# A nanobody against a HicB antitoxin, side chain by side chain

The starting design is a nanobody (VHH) that sits across an acidic helix and a neighbouring strand of its target, a type II toxin-antitoxin system HicB family antitoxin from Bacillota. CDR2 lies along the helix, CDR1 reaches toward it, and CDR3 follows the strand. All structures and outcomes here come from structure prediction rather than measurement, so real binding may differ.

Target sequence: MRYRKYIGTVEFSGEDNCFFGKVIGIKSLLSYEGKFMEDLKKDFQCVVDDYLEDCKERGVTPEQPYNEFLDV

Starting nanobody: EVQLVESGGRLVRTGGSLRLSCAASGFIDIISKMGWFRQAPGKEREVVAAINRRGQPPWHADFVKGRFTISRDNAKNTVYLQMNSLKPEDTAVYYCAARPIFGRPFEYKYWGQGTQVTVSS

Modelled complex:
């Protein structure tokens, strides 16, 4: 998934019976969850917007995902 | 630091209704999501419902479908759980939880002390 230049993963939890994911390519751990794919997409966008608003309110430059994410 | 205070848990009869409240205080600007969890004796803690800062579609677990409704009042930094058509199986300690903007999925870092809900036959 992509929103405002941020890229997010899509994963499914059988235990919780819902979707989840995280924003990749940045140091901070931004994550989201949703019951259905539509909910997941909305939550992803909300998390990105919340992050950017928090950065703006604190006067901090948001992290930019410009390198390939290393999976560890 | 974030503090969460639950209220509203009590004994109710099967078929009854109850509203739980959770007020957040402290450094609440870092909170992205709030939700309700429950834990019955001898069972693992499970998510009941969650809601993000924008109130976009409230998430509810399948076992509460149509019976519980989560809502949020951002002006009061308070989250509510309206529980209707209560069953004995809903008996548990209900926890309010919050996760910050940063963190893993389903990893809520801030927790209340819990409020007991008991549903009698």
């Amino acid at each position: 998934m992509r929103y405002r230049k941020y890229i997010g993963t899509v994963e499914f939890s059988g235990e919780d019976n819902c979707f989840f994911g995280k924003v990749i390519g940045i140091k901070s751990l931004l994550s989201y969850e949703g019951k259905f794919m539509e909910d997941l997409k909305k939550d992803f966008q909300c998390v990105v917007d919340d992050y950017l608003e928090d950065c703006k309110e604190r006067g901090v430059t948001p992290e930019q995902p410009y390198n390939e994410f290393l999976d560890v | 630091e974030v503090q969460l205070v639950e209220s509203g848990g009590r004994l109710v009869r099967t078929g009854g209704s109850l509203r739980l409240s959770c007020a957040a205080s402290g450094f609440i600007d870092i909170i992205s999501k709030m939700g309700w969890f429950r834990q019955a004796p001898g069972k693992e803690r499970e998510v009941v419902a969650a809601i993000n800062r924008r109130g976009q579609p409230p998430w509810h677990a399948d076992f509460v479908k149509g019976r519980f409704t989560i809502s949020r009042d951002n002006a009061k930094n308070t989250v509510y759980l309206q529980m209707n058509s209560l069953k004995p199986e809903d008996t548990a300690v209900y926890y309010c939880a919050a996760r910050p903007i940063f963190g893993r999925p389903f990893e809520y870092k801030y927790w209340g002390q819990g409020t007991q809900v008991t549903v009698s036959s």

Numbering is sequential along each chain, with no antibody scheme applied. Every change is in the binder, and each mutant is built on and compared with the running best, initially the starting design.

## The loops across strand and helix

Q: Binder D29 has no steady partner, R53 rests on target D50, and G103 makes backbone hydrogen bonds to target L29 and S31. Is D29K with R53K and G103S expected to enhance or reduce affinity?

A: It is expected to do neither, so the start stays. K29 and K53 form salt bridges with target E57 and D50 respectively, while S103 loses the bond to L29. The gains and the loss may cancel.

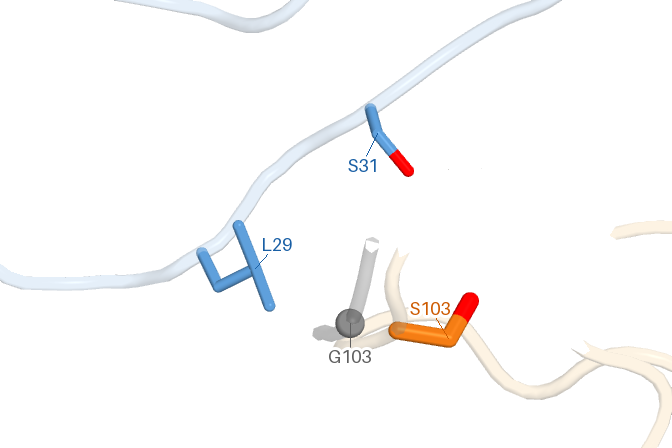
G103S beside target L29 and S31, with the old side chain gray, the new one orange and target residues blue. In every panel, a dashed line is a polar contact in that particular model; only those that persist from model to model count as bonds in the text.

Q: In CDR3, R99 hydrogen-bonds to target S31 and pairs with E33, while F106 lies against target C18, F20 and E33. In which direction do R99G and F106Y push predicted binding?

A: Sharply downward. The mutant has no reliable pose. Glycine cannot replace arginine's hold on the strand, a likely cause, though the tyrosine may contribute.

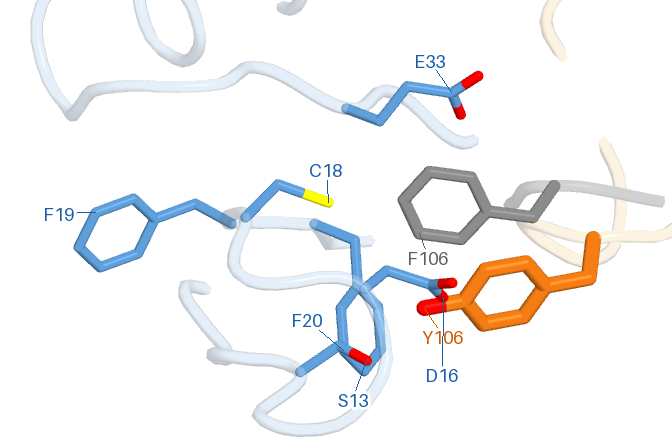
F106Y laid onto the earlier pose, near target C18, F20 and E33.

Q: Binder N52 touches target C46, R54 forms salt bridges with target D49, D50 and E53, and R104 bonds through its backbone to target S31. Is N52D with R54G and R104H best categorised as affinity-enhancing, reducing or neutral?

A: Strongly affinity-reducing, by prediction, with the placement left uncertain. Removing arginines and adding an acid probably suits this negatively charged surface poorly.

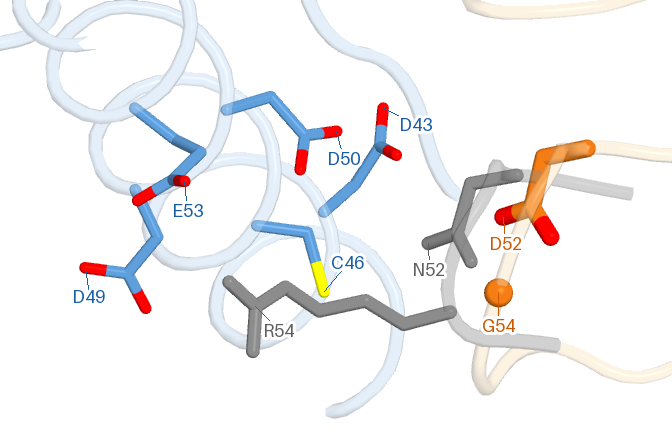
R54G and N52D near target C46, D49, D50 and E53.

Q: Binder R104 contacts target S31 only through its backbone. Is R104N alone expected to enhance or reduce affinity?

A: It is expected to reduce it greatly, and no convincing complex emerges. The contacts do not explain this, since asparagine has the same backbone. Overall charge or loop shape may matter.

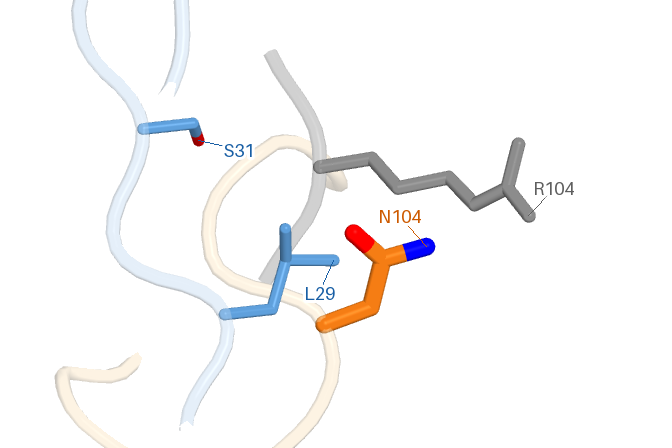
R104N overlaid on the earlier pose, beside target L29 and S31.

## CDR2 and the tip of CDR3

Q: Binder Q56 grazes target K42, I101 leans on target D54, and F102 nestles against target S28, L30 and Y51. Which way do Q56R, I101W and F102M move predicted binding?

A: Downward. The new contacts cannot be trusted, but tryptophan may crowd the loop tip, methionine gives up aromatic packing, and R56 could repel target K42.

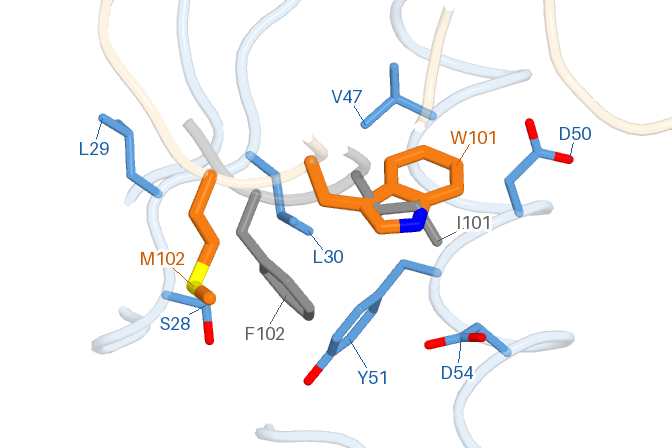
I101W and F102M among target S28, L30, Y51 and D54.

Q: Binder R53 and R54 meet the acids around target D50, and P105 sits on target F20 and S31. How would you categorise R53Q, R54M and P105N together?

A: As strongly affinity-reducing in the model, which finds no dependable pose. Both the charge facing the helix and proline's restraint on CDR3 are gone, and either could be responsible.

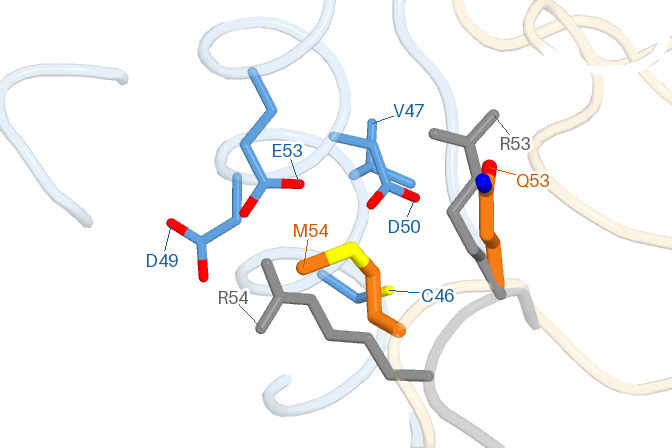
R54M and R53Q laid onto the earlier pose, near target D49, D50 and E53.

Q: Binder K33 forms a salt bridge with target D43, and P57 rests against target K42. Are K33R and P57K expected to enhance or reduce affinity?

A: They are expected to reduce it, and the docking becomes uncertain. Arginine keeps the charge but may fit less well, while K57 could put like charge beside target K42.

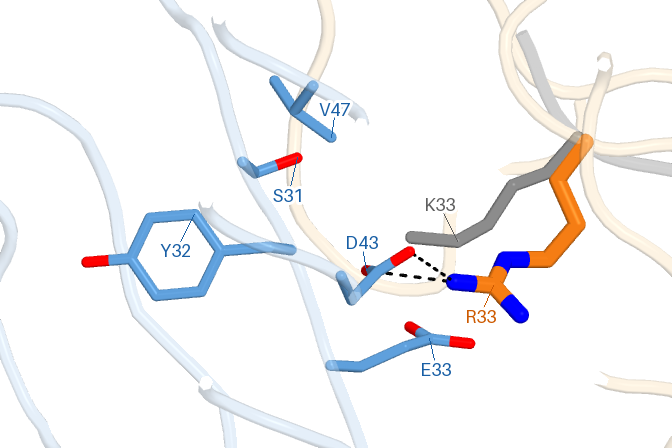
K33R near target E33, D43 and V47.

Q: Binder R53 contacts target D50, and W59 covers target G34 and K35. In which direction do R53N and W59Q push computed binding?

A: Downward, with no clear arrangement to inspect. A flat ring can lie close over glycine, so losing tryptophan is a plausible cost, as is losing a positive charge.

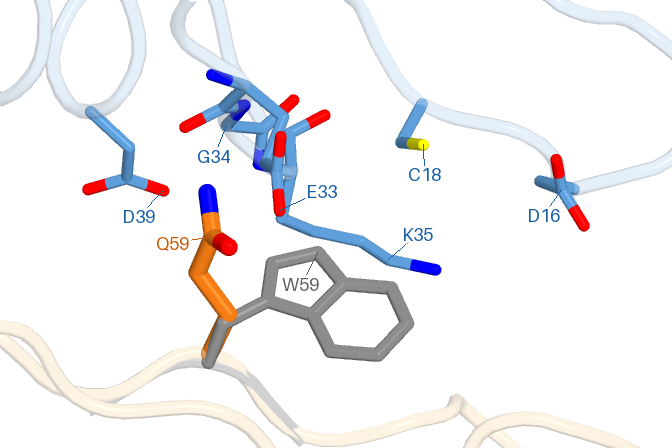
W59Q overlaid on the earlier pose, near target C18, G34 and K35.

## Between the helix and the strand

Q: In CDR1, S32 only brushes target V47 and D50. Is S32R affinity-enhancing, reducing or neutral?

A: It is predicted to be strongly affinity-enhancing, and this mutant becomes the running best. R32 stretches over target V47 and D50, forms a salt bridge with D43 and hydrogen-bonds to the S31 backbone. Binder I101 also gains contact with target D50. Arginine's length and charged tip probably let it grip helix and strand at once.

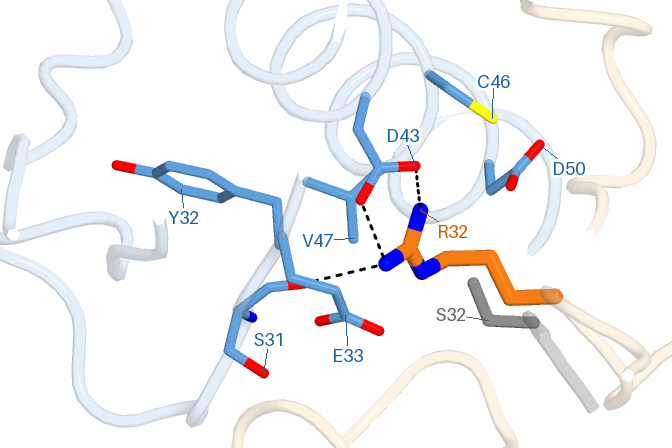
S32R among target S31, D43, V47 and D50.

Q: Binder R32 now links target D43 and S31, F102 meets target S28, L30 and Y51, and the R104 backbone bonds to target S31. Are R32Y, F102Y and R104P expected to enhance or reduce affinity?

A: They are expected to reduce it. Binder Y32 lies along the helix and hydrogen-bonds to target D43, but lacks the salt bridge and strand contact. P104 touches target L29 and drops the S31 bond. These losses seem to outweigh Y102's new hydrogen bonds to target D54 and R58.

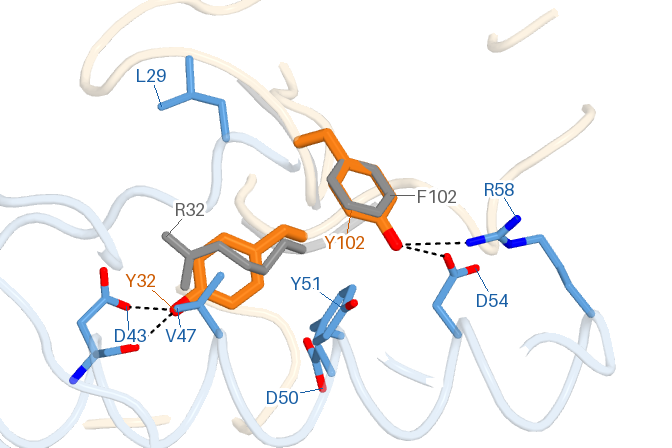
R32Y and F102Y with target D43, V47, Y51, D54 and R58.

Q: Binder R32 and R99 both hydrogen-bond to target S31, and pair with target D43 and E33 respectively. Where do R32M and R99N send predicted binding?

A: Far downward, and the model cannot place the mutant with confidence. Neither replacement can form a salt bridge, which likely loosens the centre of the interface.

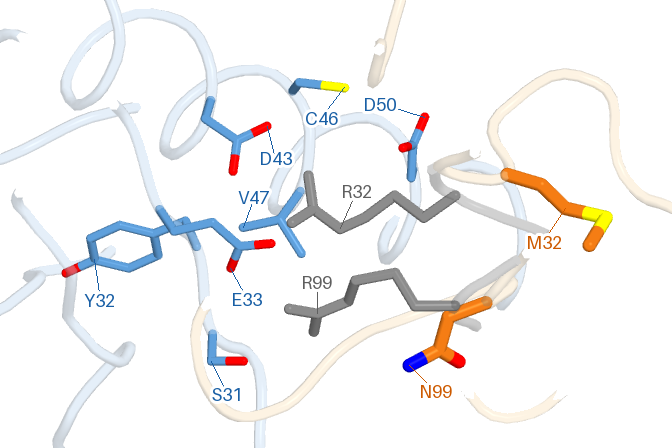
R32M and R99N laid onto the earlier pose, near target S31, E33 and D43.

Q: Binder N52 hydrogen-bonds to target D43 and touches C46, P58 has no steady contact, and F102 sits against target S28, L30 and Y51. Which category fits N52K, P58M and F102Y together?

A: Affinity-enhancing, by prediction, and all three enter the running best. K52 forms a salt bridge with target D43, while Y102 keeps the ring's packing and hydrogen-bonds to target D54. M58 finds no steady partner, and binder R53 lets go of target D50. The new polar contacts may explain the gain, but no single change can claim it.

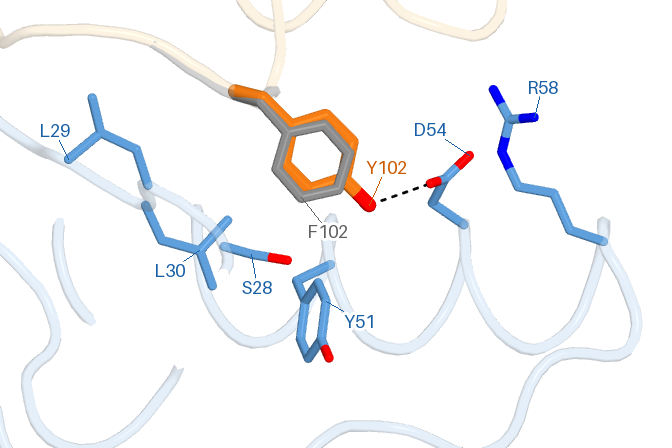
F102Y beside target S28, L30, Y51 and D54.

## CDR1 and the acidic helix

Q: In this running best, F27 makes no stable contact, R54 only skims target D50 and E53, and F106 meets target E33 through packing and a backbone hydrogen bond. Are F27P, R54L and F106I expected to enhance or reduce affinity?

A: They are expected to reduce it severely, leaving no credible pose. The direct contacts hardly explain so large a fall. Proline may distort CDR1, leucine removes charge, and branched isoleucine may unsettle CDR3.

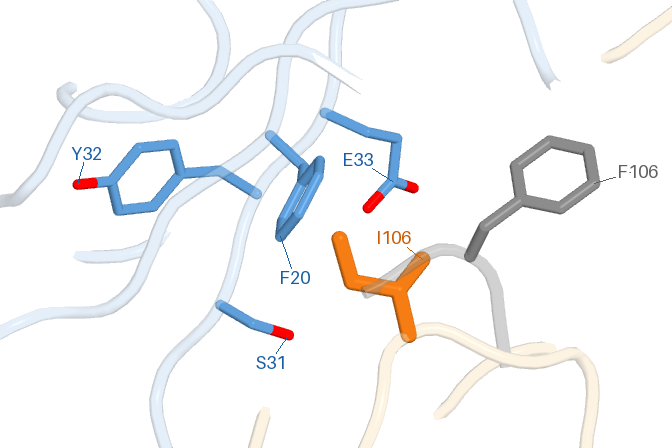
F106I overlaid on the earlier pose, near target F20 and E33.

Q: Binder D29 sits close to target E57, another negative charge. In which direction does D29S push modelled binding?

A: Nowhere much, and the running best stays. S29 lightly touches target D54 and E57, and binder R54 settles against target D50 and E53. Removing the repulsion is apparently not enough to matter.

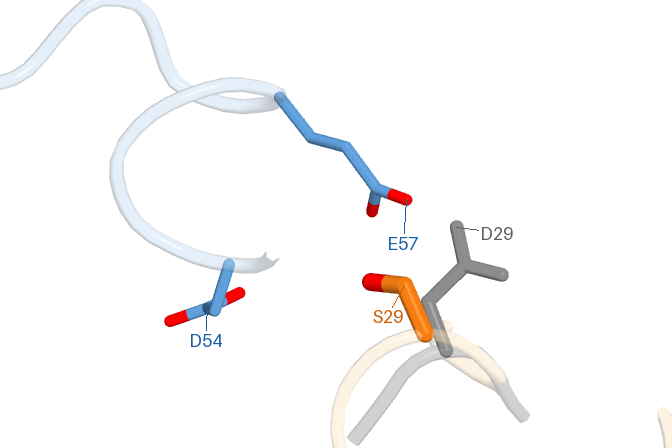
D29S beside target D54 and E57.

Q: Binder R32 still pairs with target D43 and bonds to the backbone of target S31. How would you categorise R32Y on its own?

A: As strongly affinity-reducing in the prediction. Tyrosine lies against target D43, C46, V47 and D50 and hydrogen-bonds to the helix, but the salt bridge goes, and both this position and binder R104 lose their bonds to target S31. Ample packing seems a poor substitute for arginine's charge and reach.

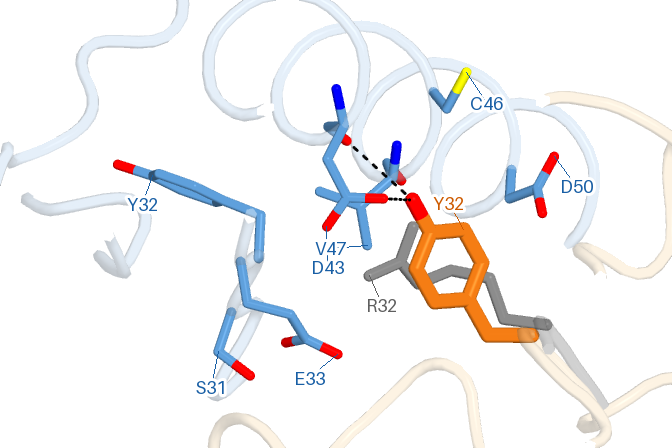
R32Y among target S31, D43, C46, V47 and D50.

Q: Binder D29 faces the like charge of target E57, and K52 pairs with target D43. Is D29R with the reversion K52N expected to enhance or reduce affinity?

A: It is expected to enhance it, and both changes carry forward. R29 forms salt bridges with target D54 and E57, despite target R58 nearby. N52 only grazes target C46, while binder R53 pairs with target D50 and E53. Attraction at position 29 may achieve what neutral serine does not, though the reversion could also help, and the earlier mutant containing D29K shows no net gain.

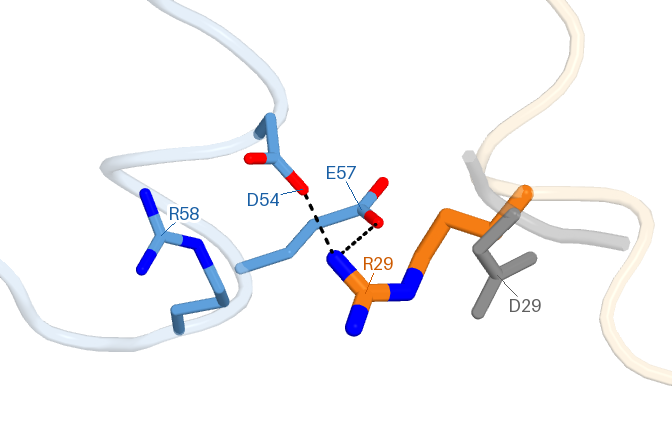
D29R near target D54, E57 and R58.

## The CDR2 arginines and the CDR3 proline

Q: Binder R53 pairs with target D50 and E53, R54 also pairs with D50, and P105 rests on target F20 and S31. Which way do R53K, R54N and P105D push predicted binding?

A: Downward. K53 preserves arginine's contacts, but N54 has no steady partner and D105 keeps only target F20. The shift toward negative charge and the loss of proline are the likelier causes.

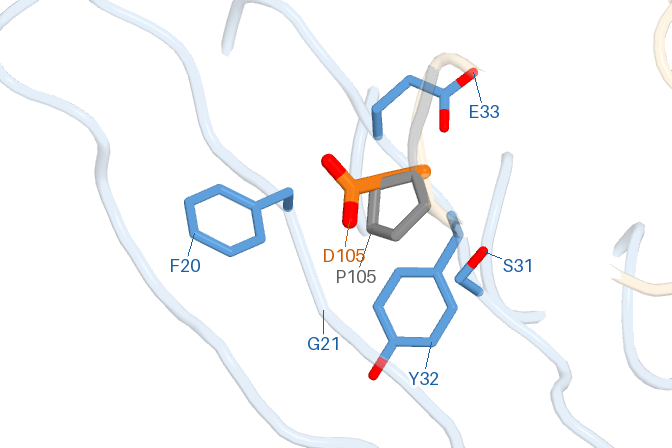
P105D beside target F20, S31 and E33.

Q: Binder R53 engages target D50 and E53, I101 lies on target D50 and D54, and P105 meets target F20 and S31. Is R53I with I101F and P105A affinity-enhancing, reducing or neutral?

A: It is computed to be strongly affinity-reducing. F101 reaches target L30, V47, D50 and Y51, and A105 touches target F20 and makes a backbone bond to S31. However, I53 loses its grip on the helix, and binder R32 loses contact with target S31 and D50. The larger ring may disturb R32, compounding the lost salt bridges.

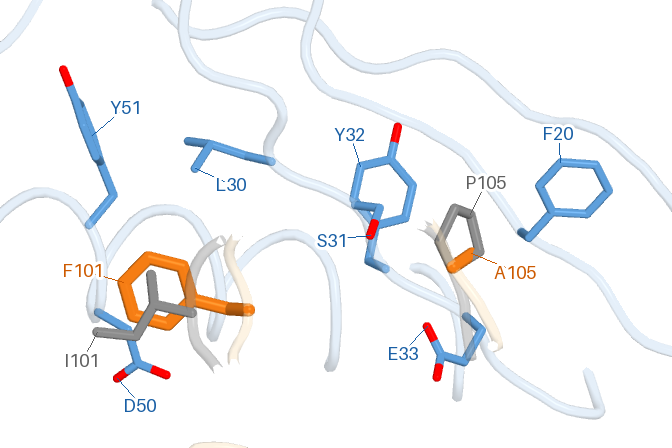
I101F and P105A among target F20, L30, S31, D50 and Y51.

## The whole interface

The overall best carries D29R, S32R, P58M and F102Y. It is predicted to bind far better than the start, with a confidently modelled interface in which M58 now rests against target K42 and D43.

Final nanobody: EVQLVESGGRLVRTGGSLRLSCAASGFIRIIRKMGWFRQAPGKEREVVAAINRRGQPMWHADFVKGRFTISRDNAKNTVYLQMNSLKPEDTAVYYCAARPIYGRPFEYKYWGQGTQVTVSS

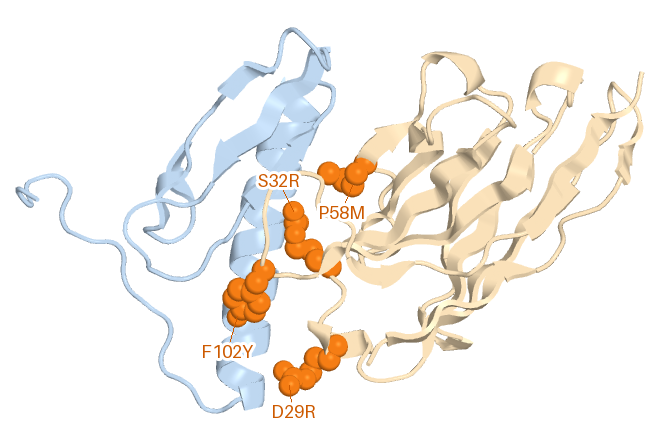
The final complex, with the target pale blue, the binder pale orange and side chains that differ from the start as orange spheres.

## What this target wants

The predictions favor long, positively charged side chains facing the acidic helix. The clearest case is binder R32, which joins target D43 to the S31 backbone and outperforms both serine and tyrosine in single changes. Binder R29, K33, R53 and R54 extend that charge matching, although their support comes from combined changes.

Along the strand, the favored designs keep binder R99 paired with target E33, backbone hydrogen bonds from G103, R104 and F106, and close packing from P105 and F106. They also keep isoleucine at 101, tryptophan at 59 over target G34 and K35, and an aromatic ring at 102, where tyrosine can bond to target D54 and R58.

The predictions argue against R32Y and R104N individually. Less directly, they disfavor stripping positive charge from CDR2 or position 99, adding acids at 52 or 105, and placing a large ring at 101. Extra contacts appear to be a poor trade when they cost the charged link between helix and strand.